# Nanobody design against a CofH/MqnC-like protein

The target was a bacterial CofH/MqnC-like C-terminal domain-containing protein.

Target sequence: MPGGGAEILVDRVRSQLSRYKVDADGWLEVCRTWHKMGGRGSATMMFGHIETPADRIEHLRRLRELQDETGGFTAFICWTFQPAHTELAHLRKVGSFEYLKTLAVARLFLDNFPNIQASWVTQGPRVGLLALRFGANDLGSLMIEENVVAAAGTSFRMSERQMRRTIEQAGYVPKRRNVFYELLE

Starting nanobody, numbered sequentially along the chain: QVQLQESGGGTVQPGGSLKLSCSAAPELYLFLQTVGWFRQAPGQEREFVAGILLRMGATYYADSVKGRFTISRDNAMNAVYLQMNSVKAEDTAVYYCAATPEFRYGTEEEDYAYWGQGTQVTVSS

Co-folded model of the target and the binder:
């Protein structure tokens, strides 16, 4: 089984992973159509697999161009590939520094995205909190530990109360939001 | 208009098995990030059953169904499935497929943007 969710808009990489129905242009065209119809959604990047840093930049470039045209992306989330229990289990896991650096590059490159979401489920609460200093403005939902992520050897769990406490201890004001990024408080 | 279509509901004996399907148009499925199943028994609030992140493949479950139900995806068929095994009388409910184009591990109704019409599952002797 190829690794889960290979969200990378570089066809050389997509073809090696052998799991995509459409090429990068096709995916972007679906998004363009969706946004023109008033649709909104997240964009993601899975990295730390067979891609290079240059591939990450090309991915961000493609997203930025579409966002300039449509404005339909509400948030960007990058997350590290979890190789355990996959066909790519031999790959080394990407560390927290590379994650934070990639997130910071994304914030700078995607200045037309209103939200950058931290991937605390794969990185843990400390690195997730540090992501706020590196350009994230959203810690996402109060999600429970995932079976696939746990089986891949990395998982973290945080209740809403724990998340609020963590944010407050770092000197920020926590706010809840819905899926459309509307504040609930 | 976003359309999700559930199928596979019906009557099943206690201890039996049933497989529910949720499908979406190919262009919509490509854009969706998270799919979940909810259920509502008569006189009860709708409750979360299981969820899956379509791209990553990660799954998560309500405690009441963990070990008995399995959520899975078939990205080639643009479908998500709920395999219900060892069913109990309390599993009787209308089952709803829900989806969002937002990357998140949703367990609340507010985490999902789009909803199907529901399919009835009845567990009876």
């Amino acid at each position: 089984m190829p690794g889960g969710g290979a969200e990378i808009l570089v066809d050389r990489v997509r073809s090696q992973l052998s799991r995509y129905k459409v090429d990068a242009d096709g995916w972007l065209e679906v998004c363009r159509t969706w946004h023109k119809m008033g649709g909104r959604g997240s964009a993601t990047m899975m990295f730390g697999h067979i891609e290079t840093p240059a591939d990450r930049i090309e991915h961000l470039r493609r997203l930025r161009e579409l966002q300039d045209e449509t404005g339909g992306f509400t948030a960007f989330i990058c997350w590290t590939f979890q190789p355990a229990h996959t066909e790519l289990a031999h790959l080394r896991k990407v560390g927290s520094f590379e994650y934070l650096k990639t997130l910071a590059v994304a914030r700078l490159f995607l200045d037309n995205f209103p939200n950058i979401q931290a991937s605390w489920v794969t990185q843990g609460p400390r690195v997730g909190l540090l992501a706020l200093r590196f350009g994230a403005n959203d810690l996402g939902s109060l999600m429970i530990e995932e079976n696939v992520v746990a089986a891949a050897g990395t998982s973290f769990r945080m209740s809403e109360r724990q998340m609020r406490r963590t944010i407050e201890q770092a000197g920020y004001v926590p706010k809840r939001r819905n899926v459309f990024y509307e504040l609930l408080e | 208009q976003v359309q999700l279509q559930e199928s596979g509901g019906g009557t099943v004996q206690p201890g039996g098995s049933l497989k529910l399907s949720c499908s979406a148009a190919p262009e919509l499925y490509l854009f969706l990030q998270t799919v979940g199943w909810f259920r509502q028994a008569p006189g009860q609030e709708r409750e979360f059953v299981a969820g899956i992140l379509l791209r990553m493949g990660a799954t998560y479950y309500a405690d009441s169904v963990k070990g008995r139900f399995t959520i899975s995806r078939d990205n080639a068929m643009n479908a998500v499935y709920l395999q219900m095994n060892s069913v109990k009388a309390e599993d009787t409910a209308v089952y709803y497929c829900a989806a969002t184009p937002e990357f998140r591990y949703g367990t609340e109704e507010e985490d999902y943007a789009y909803w199907g019409q529901g399919t009835q599952v009845t567990v009876s002797s």

All structures and outcomes described here were computational predictions, assessed at the binding interface, and none was measured.

## Trial 1: Met56Arg

In the nanobody's CDR2, Met56 lay against target Trp79 and was replaced by arginine. The mutant ranked far lower than the starting design, which remained the template. No reliable binding pose emerged. Methionine suits an aromatic surface, and putting a charge in this partly enclosed position was probably costly.

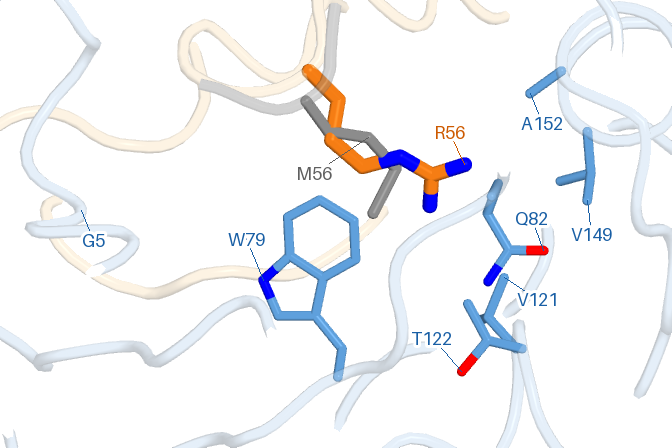
Binder mutation Met56Arg near target Trp79, Val121 and Thr122, with the old side chain gray, the new one orange and target residues blue. The close-ups each come from a single predicted structure, whose polar contacts are dashed; the text goes by what most predictions agree on, which may be fewer bonds.

## Trial 2: Arg104Trp and Tyr105Phe

Two CDR3 residues changed together. Arg104 had touched target Ser141 and Val179, close to the like charge of target Arg177, while Tyr105 had rested on target Val121 and Met143. The pair scored below the template and was dropped. The complex could not be modelled with confidence, and this trial alone could not show which mutation was responsible.

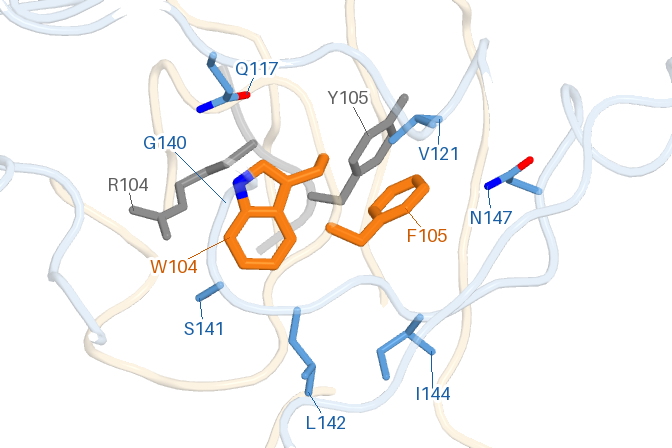
Arg104Trp and Tyr105Phe beside target Val121, Gly140 and Ser141.

## Trial 3: Thr59Asn and Gly106Asp

Thr59 in CDR2 had grazed target Asn147 and Val148, and Gly106 in CDR3 had brushed target Met143. Mutating both had a strongly negative predicted effect, so neither was kept. The pose was uncertain. Such marginal contacts did not explain the loss, although a new charge near a hydrophobic surface or an altered loop shape might have contributed.

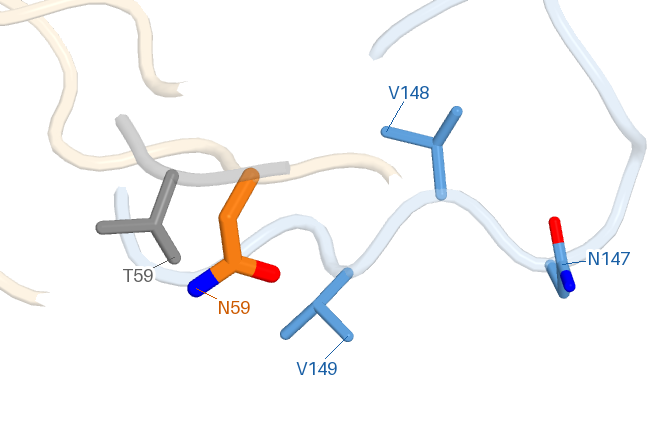
Thr59Asn next to target Asn147, Val148 and Val149.

## Trial 4: Phe31Met

Phe31 in CDR1 sat against Cys31 and Trp34 of a target helix. With methionine in its place, the modelled interaction got stronger, and this design became the template. Met31 kept those partners and also reached target Val30, while binder Phe103 gained a hydrogen bond from its backbone to target Gln117. A flexible hydrophobic chain probably followed the helix surface more closely than a rigid ring.

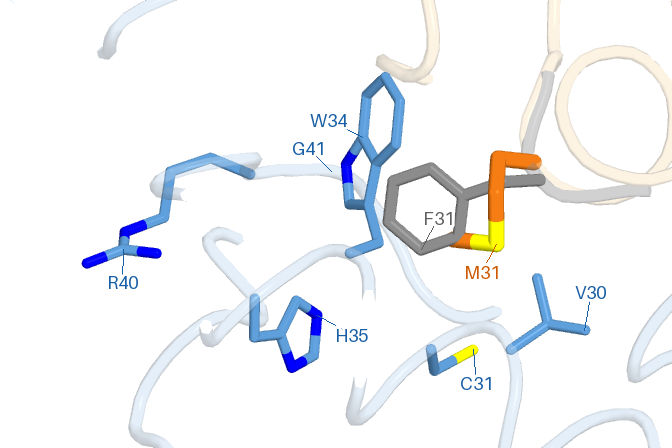
Phe31Met against target Val30, Cys31 and Trp34.

## Trial 5: Gly106Phe

In the new template, Gly106 made only glancing contact with target Ser141. Phenylalanine here left the ranking essentially unchanged and was not adopted. The ring met target Val179 and the pose shifted, giving binder Asn75 and Arg104 hydrogen bonds to the target backbone at Gly3 and Gly140, respectively. Meanwhile, binder Leu30 left target Gly4, binder Tyr105 left target Met143, and the salt bridge from binder Glu110 to target Arg176 broke. Gains and losses apparently cancelled.

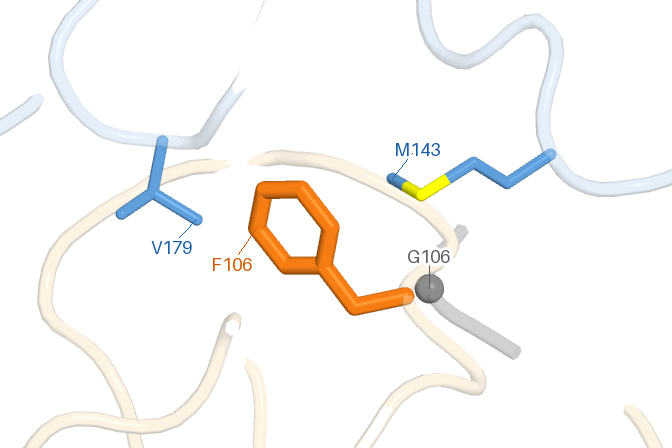
Gly106Phe near target Met143 and Val179.

## Trial 6: Leu30Phe and Tyr60Leu

Leu30 in CDR1 nestled against target Gly4, Val22 and Val30, whereas Tyr60 in CDR2 only skimmed target Glu146. Changing both was expected to reduce affinity, and the template stayed. Phe30 exchanged target Gly4 for Trp27, and Leu60 reached target Ile144. Elsewhere, binder Val2 and Tyr105 lost their respective contacts with target Trp34 and Met143. Those losses may have outweighed the new packing, but neither mutation could be singled out.

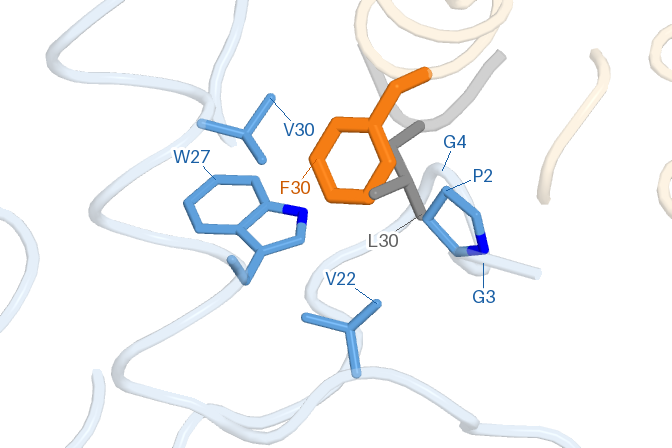
Leu30Phe among target Gly4, Val22, Trp27 and Val30.

## Trial 7: Leu30Met

Leu30, still in contact with target Gly4, Val22 and Val30, was next mutated alone to methionine. The variant scored about level with the template, so leucine was retained. Met30 preserved those contacts and added target Trp27. The patch seemed to accept either aliphatic side chain, and the extra contact brought no evident benefit.

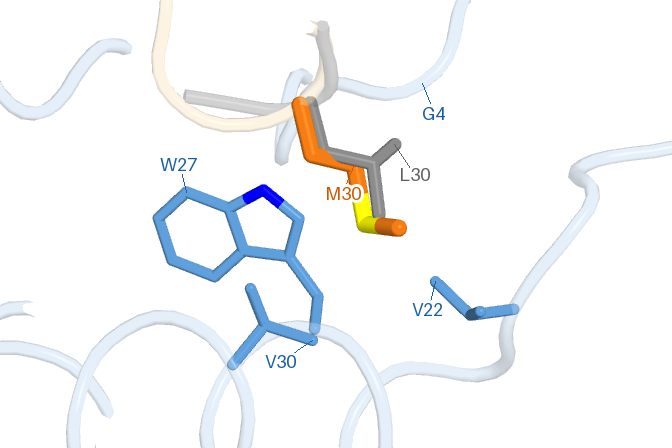
Leu30Met with target Gly4, Val22, Trp27 and Val30.

## Trial 8: Phe103Gly

Phe103 in CDR3 pressed its ring against Ile77 and Trp79 on a target strand, while its backbone hydrogen-bonded to target Ser42 and Gln117. Glycine made the modelled interaction much weaker and was rejected. No dependable pose remained. Removing the ring probably both emptied a hydrophobic site and loosened the backbone that formed those bonds.

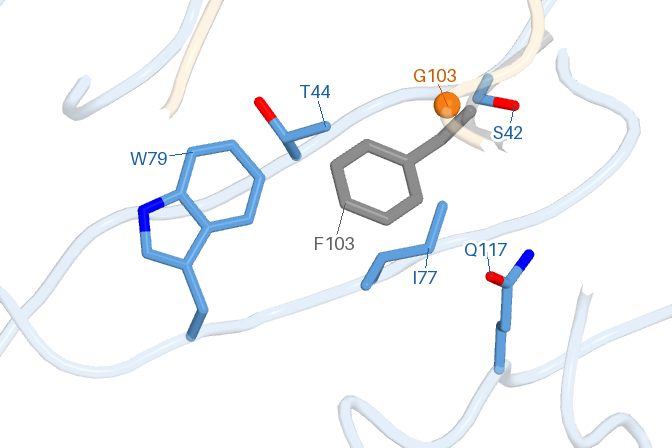
Phe103Gly near target Ser42, Ile77, Trp79 and Gln117.

## Trial 9: Arg104Trp

Arg104, lying against target Ser141 and Val179 and near target Arg177, was now changed on its own. The mutant scored far below the template and was discarded. Trp104 contacted target Gly140 and Ser141 and hydrogen-bonded to the latter. However, binder Met56 lost contact with target Thr122, and the backbone bond from binder Phe103 to target Gln117 disappeared. The bulky indole likely disturbed neighboring anchors, costing more than removal of the like charge could repay. It may also have accounted for the decline in trial 2.

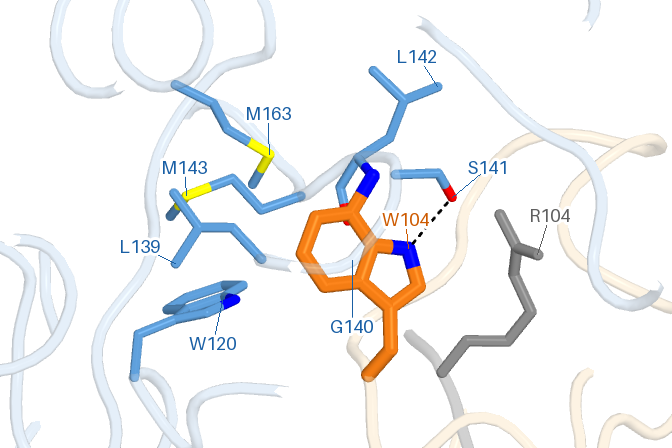
Arg104Trp beside target Gly140, Ser141 and Met143.

## Trial 10: Gly57Ala

Gly57 in CDR2 had no persistent contact with the target. The predicted effect of alanine was neutral, and the template was unchanged. Ala57 also stayed clear of the target, though binder Met31 picked up target Trp27. The loop appeared to have room for a methyl group but little use for one.

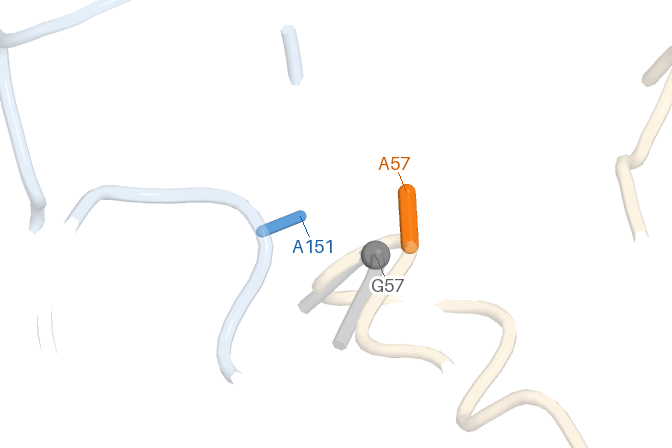
Gly57Ala near target Ala151.

## Trial 11: Tyr105Phe and Ala113Ser

In CDR3, Tyr105 lay on target Val121 and Met143, with its backbone hydrogen-bonded to target Ser141. Ala113 had no lasting contact in this template. Together, the two mutations were expected to enhance affinity, and both were carried forward.

Phe105 settled among target Val121, Met143 and Val148, while Ser113 lightly touched target Val179 and Phe180. Binder Arg55 gained a backbone-to-backbone hydrogen bond with target Gly3, and binder Pro101 met target Trp34. Binder Val2 and Leu28 moved off that tryptophan, and binder Leu30 left target Gly4. Shedding the hydroxyl plausibly suited the nonpolar surroundings of position 105, but neither mutation was tested alone.

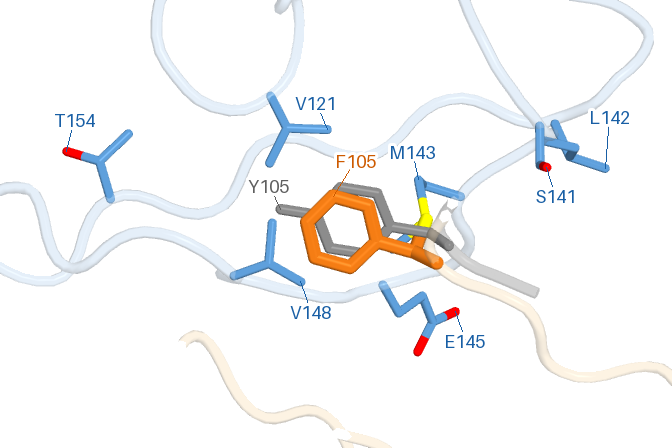
Tyr105Phe among target Val121, Met143 and Val148.

## Trial 12: Gln33Lys

Gln33 in CDR1 made faint contact with target Ser42 and Thr44. The lysine variant ranked much lower and was set aside. It could not be placed confidently on the target. One possible reason was that the new charge sat beside target Ser42, where CDR3 formed hydrogen bonds, with no acidic partner to compensate.

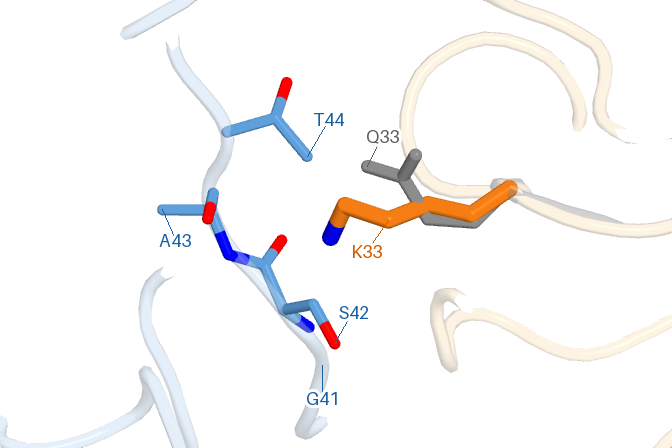
Gln33Lys next to target Ser42 and Thr44.

## Trial 13: Gly57Pro

Gly57, still without a stable target partner, was replaced by proline. The modelled interaction weakened, so glycine stayed. Pro57 brushed target Ala150 and Ala151, and binder Leu28 returned to target Trp34. However, binder Arg55 lost its hydrogen bonds to the backbone of target Gly3 and Gly4, and binder Leu30 left target Trp27. Since alanine had been tolerated, proline's restricted backbone was the likelier problem than simply having a side chain.

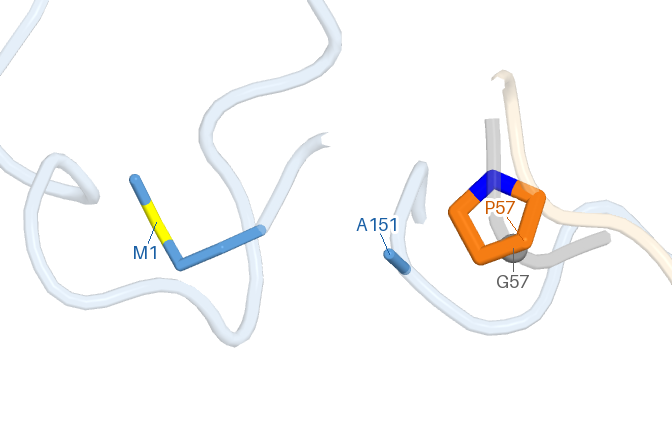
Gly57Pro with target Met1 and Ala151.

## Trial 14: Arg55Gln

Arg55 in CDR2 ran along target Gly4, Gly5 and Glu7 and hydrogen-bonded to the backbone of target Gly3 and Gly4. Glutamine scored below the template and was not retained. Gln55 still touched target Gly4 and Gly5 and bonded to target Thr44, but it lost Glu7 and the earlier hydrogen bonds. Binder Gln33 gained a bond to the backbone of target Ser42, and binder Leu28 replaced Pro101 against target Trp34. Arginine's reach and positive charge probably suited this glycine-rich stretch and its glutamate better.

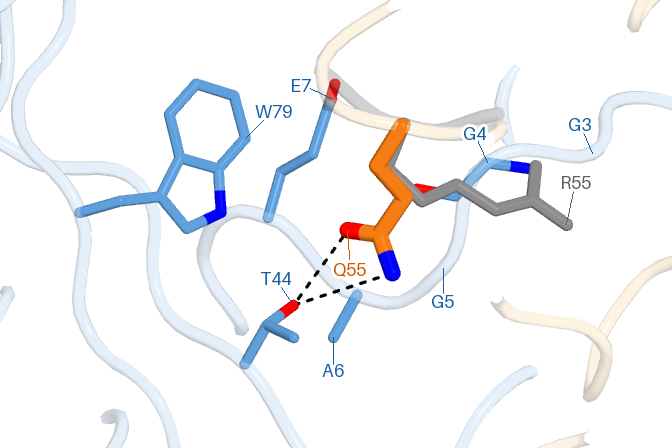
Arg55Gln near target Gly3, Gly4, Glu7 and Thr44.

## Trial 15: Pro101Ala

Pro101 in CDR3 contacted target Trp34, Arg40 and Gly41 and formed a backbone-to-backbone hydrogen bond with target Ser42. The alanine variant ranked higher and became the template. Ala101 kept the Trp34 contact and the Ser42 bond while giving up Arg40 and Gly41. Reduced contact did not itself explain the gain, but a smaller, less constrained residue may have let the loop sit with less strain.

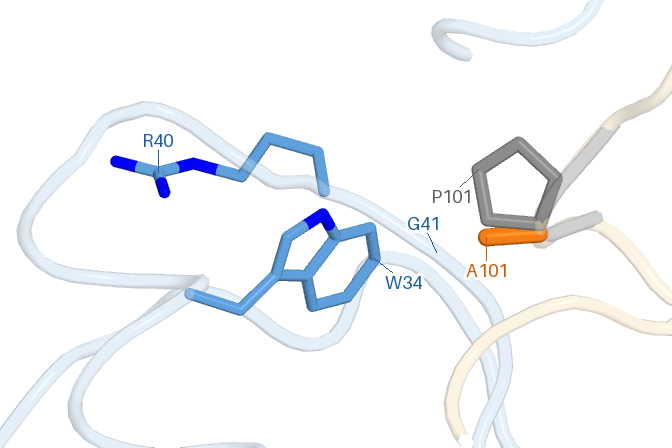
Pro101Ala beside target Trp34, Arg40 and Gly41.

## Trial 16: Thr107Asn and Tyr112Asp

Neither Thr107 nor Tyr112, both in CDR3, touched the target consistently. The predicted effect of mutating them together was strongly negative, and the template was kept. No trustworthy pose was obtained. Direct contacts offered no explanation, though one or both residues may have supported the loop's shape.

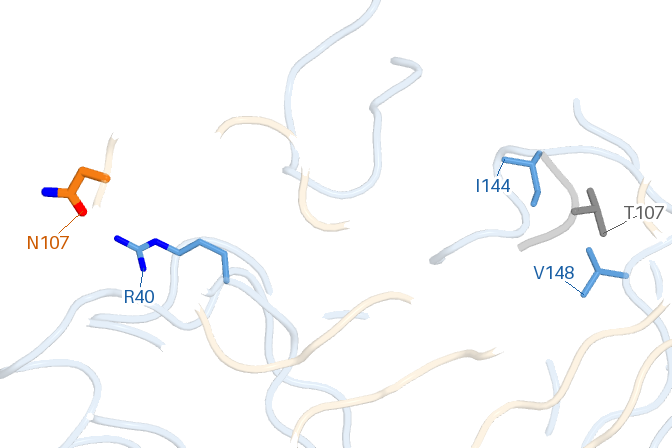
Thr107Asn with target Arg40, Ile144 and Val148.

## The best design

The best design came from trial 15 and carried Phe31Met, Pro101Ala, Tyr105Phe and Ala113Ser. It ranked far higher than the starting nanobody, and its interface was predicted with confidence.

Final sequence: QVQLQESGGGTVQPGGSLKLSCSAAPELYLMLQTVGWFRQAPGQEREFVAGILLRMGATYYADSVKGRFTISRDNAMNAVYLQMNSVKAEDTAVYYCAATAEFRFGTEEEDYSYWGQGTQVTVSS

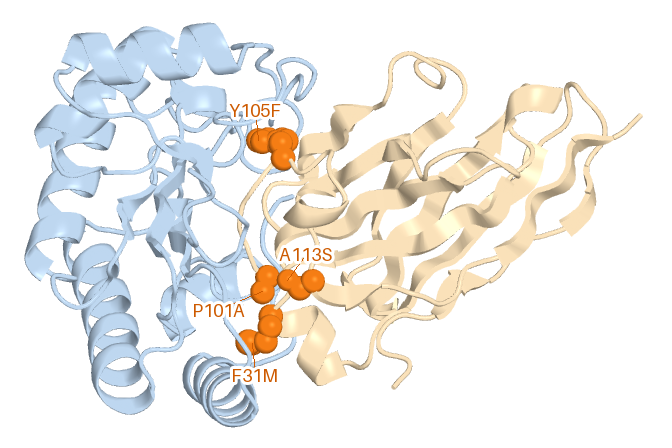
The whole final complex, with the target pale blue, the binder pale orange and side chains that differ from the start shown as orange spheres.

## What the predictions favored for this target

The predictions favored a CDR3 that combined hydrogen bonding with hydrophobic packing. Binder residues 101 to 103 all bonded to target Ser42, with Glu102 also reaching target Thr74. Small alanine was preferred to proline at 101, and the Phe103 ring on target Ile77 and Trp79 appeared central. Arginine was preferred to tryptophan at 104 despite nearby target Arg177. Phenylalanine at 105 fitted against target Val121 and Val148, though its benefit was seen only together with binder Ser113.

In CDR1, flexible hydrophobic side chains suited the target helix bearing Trp27, Val30, Cys31 and Trp34: methionine at binder position 31, and leucine or methionine at 30. In CDR2, the models favored Arg55 along the target's N-terminal glycines and Glu7, Met56 against target Trp79, and glycine or alanine at 57.

The changes to avoid, according to these predictions, were a positive charge at binder position 33 or 56, proline at 57, loss of the ring at 103 and a bulky indole at 104. Both paired mutations that put aspartate into CDR3 also ranked far lower, so even residues with little target contact warranted care. Extra contacts did not reliably help, particularly when they came at the expense of existing ones.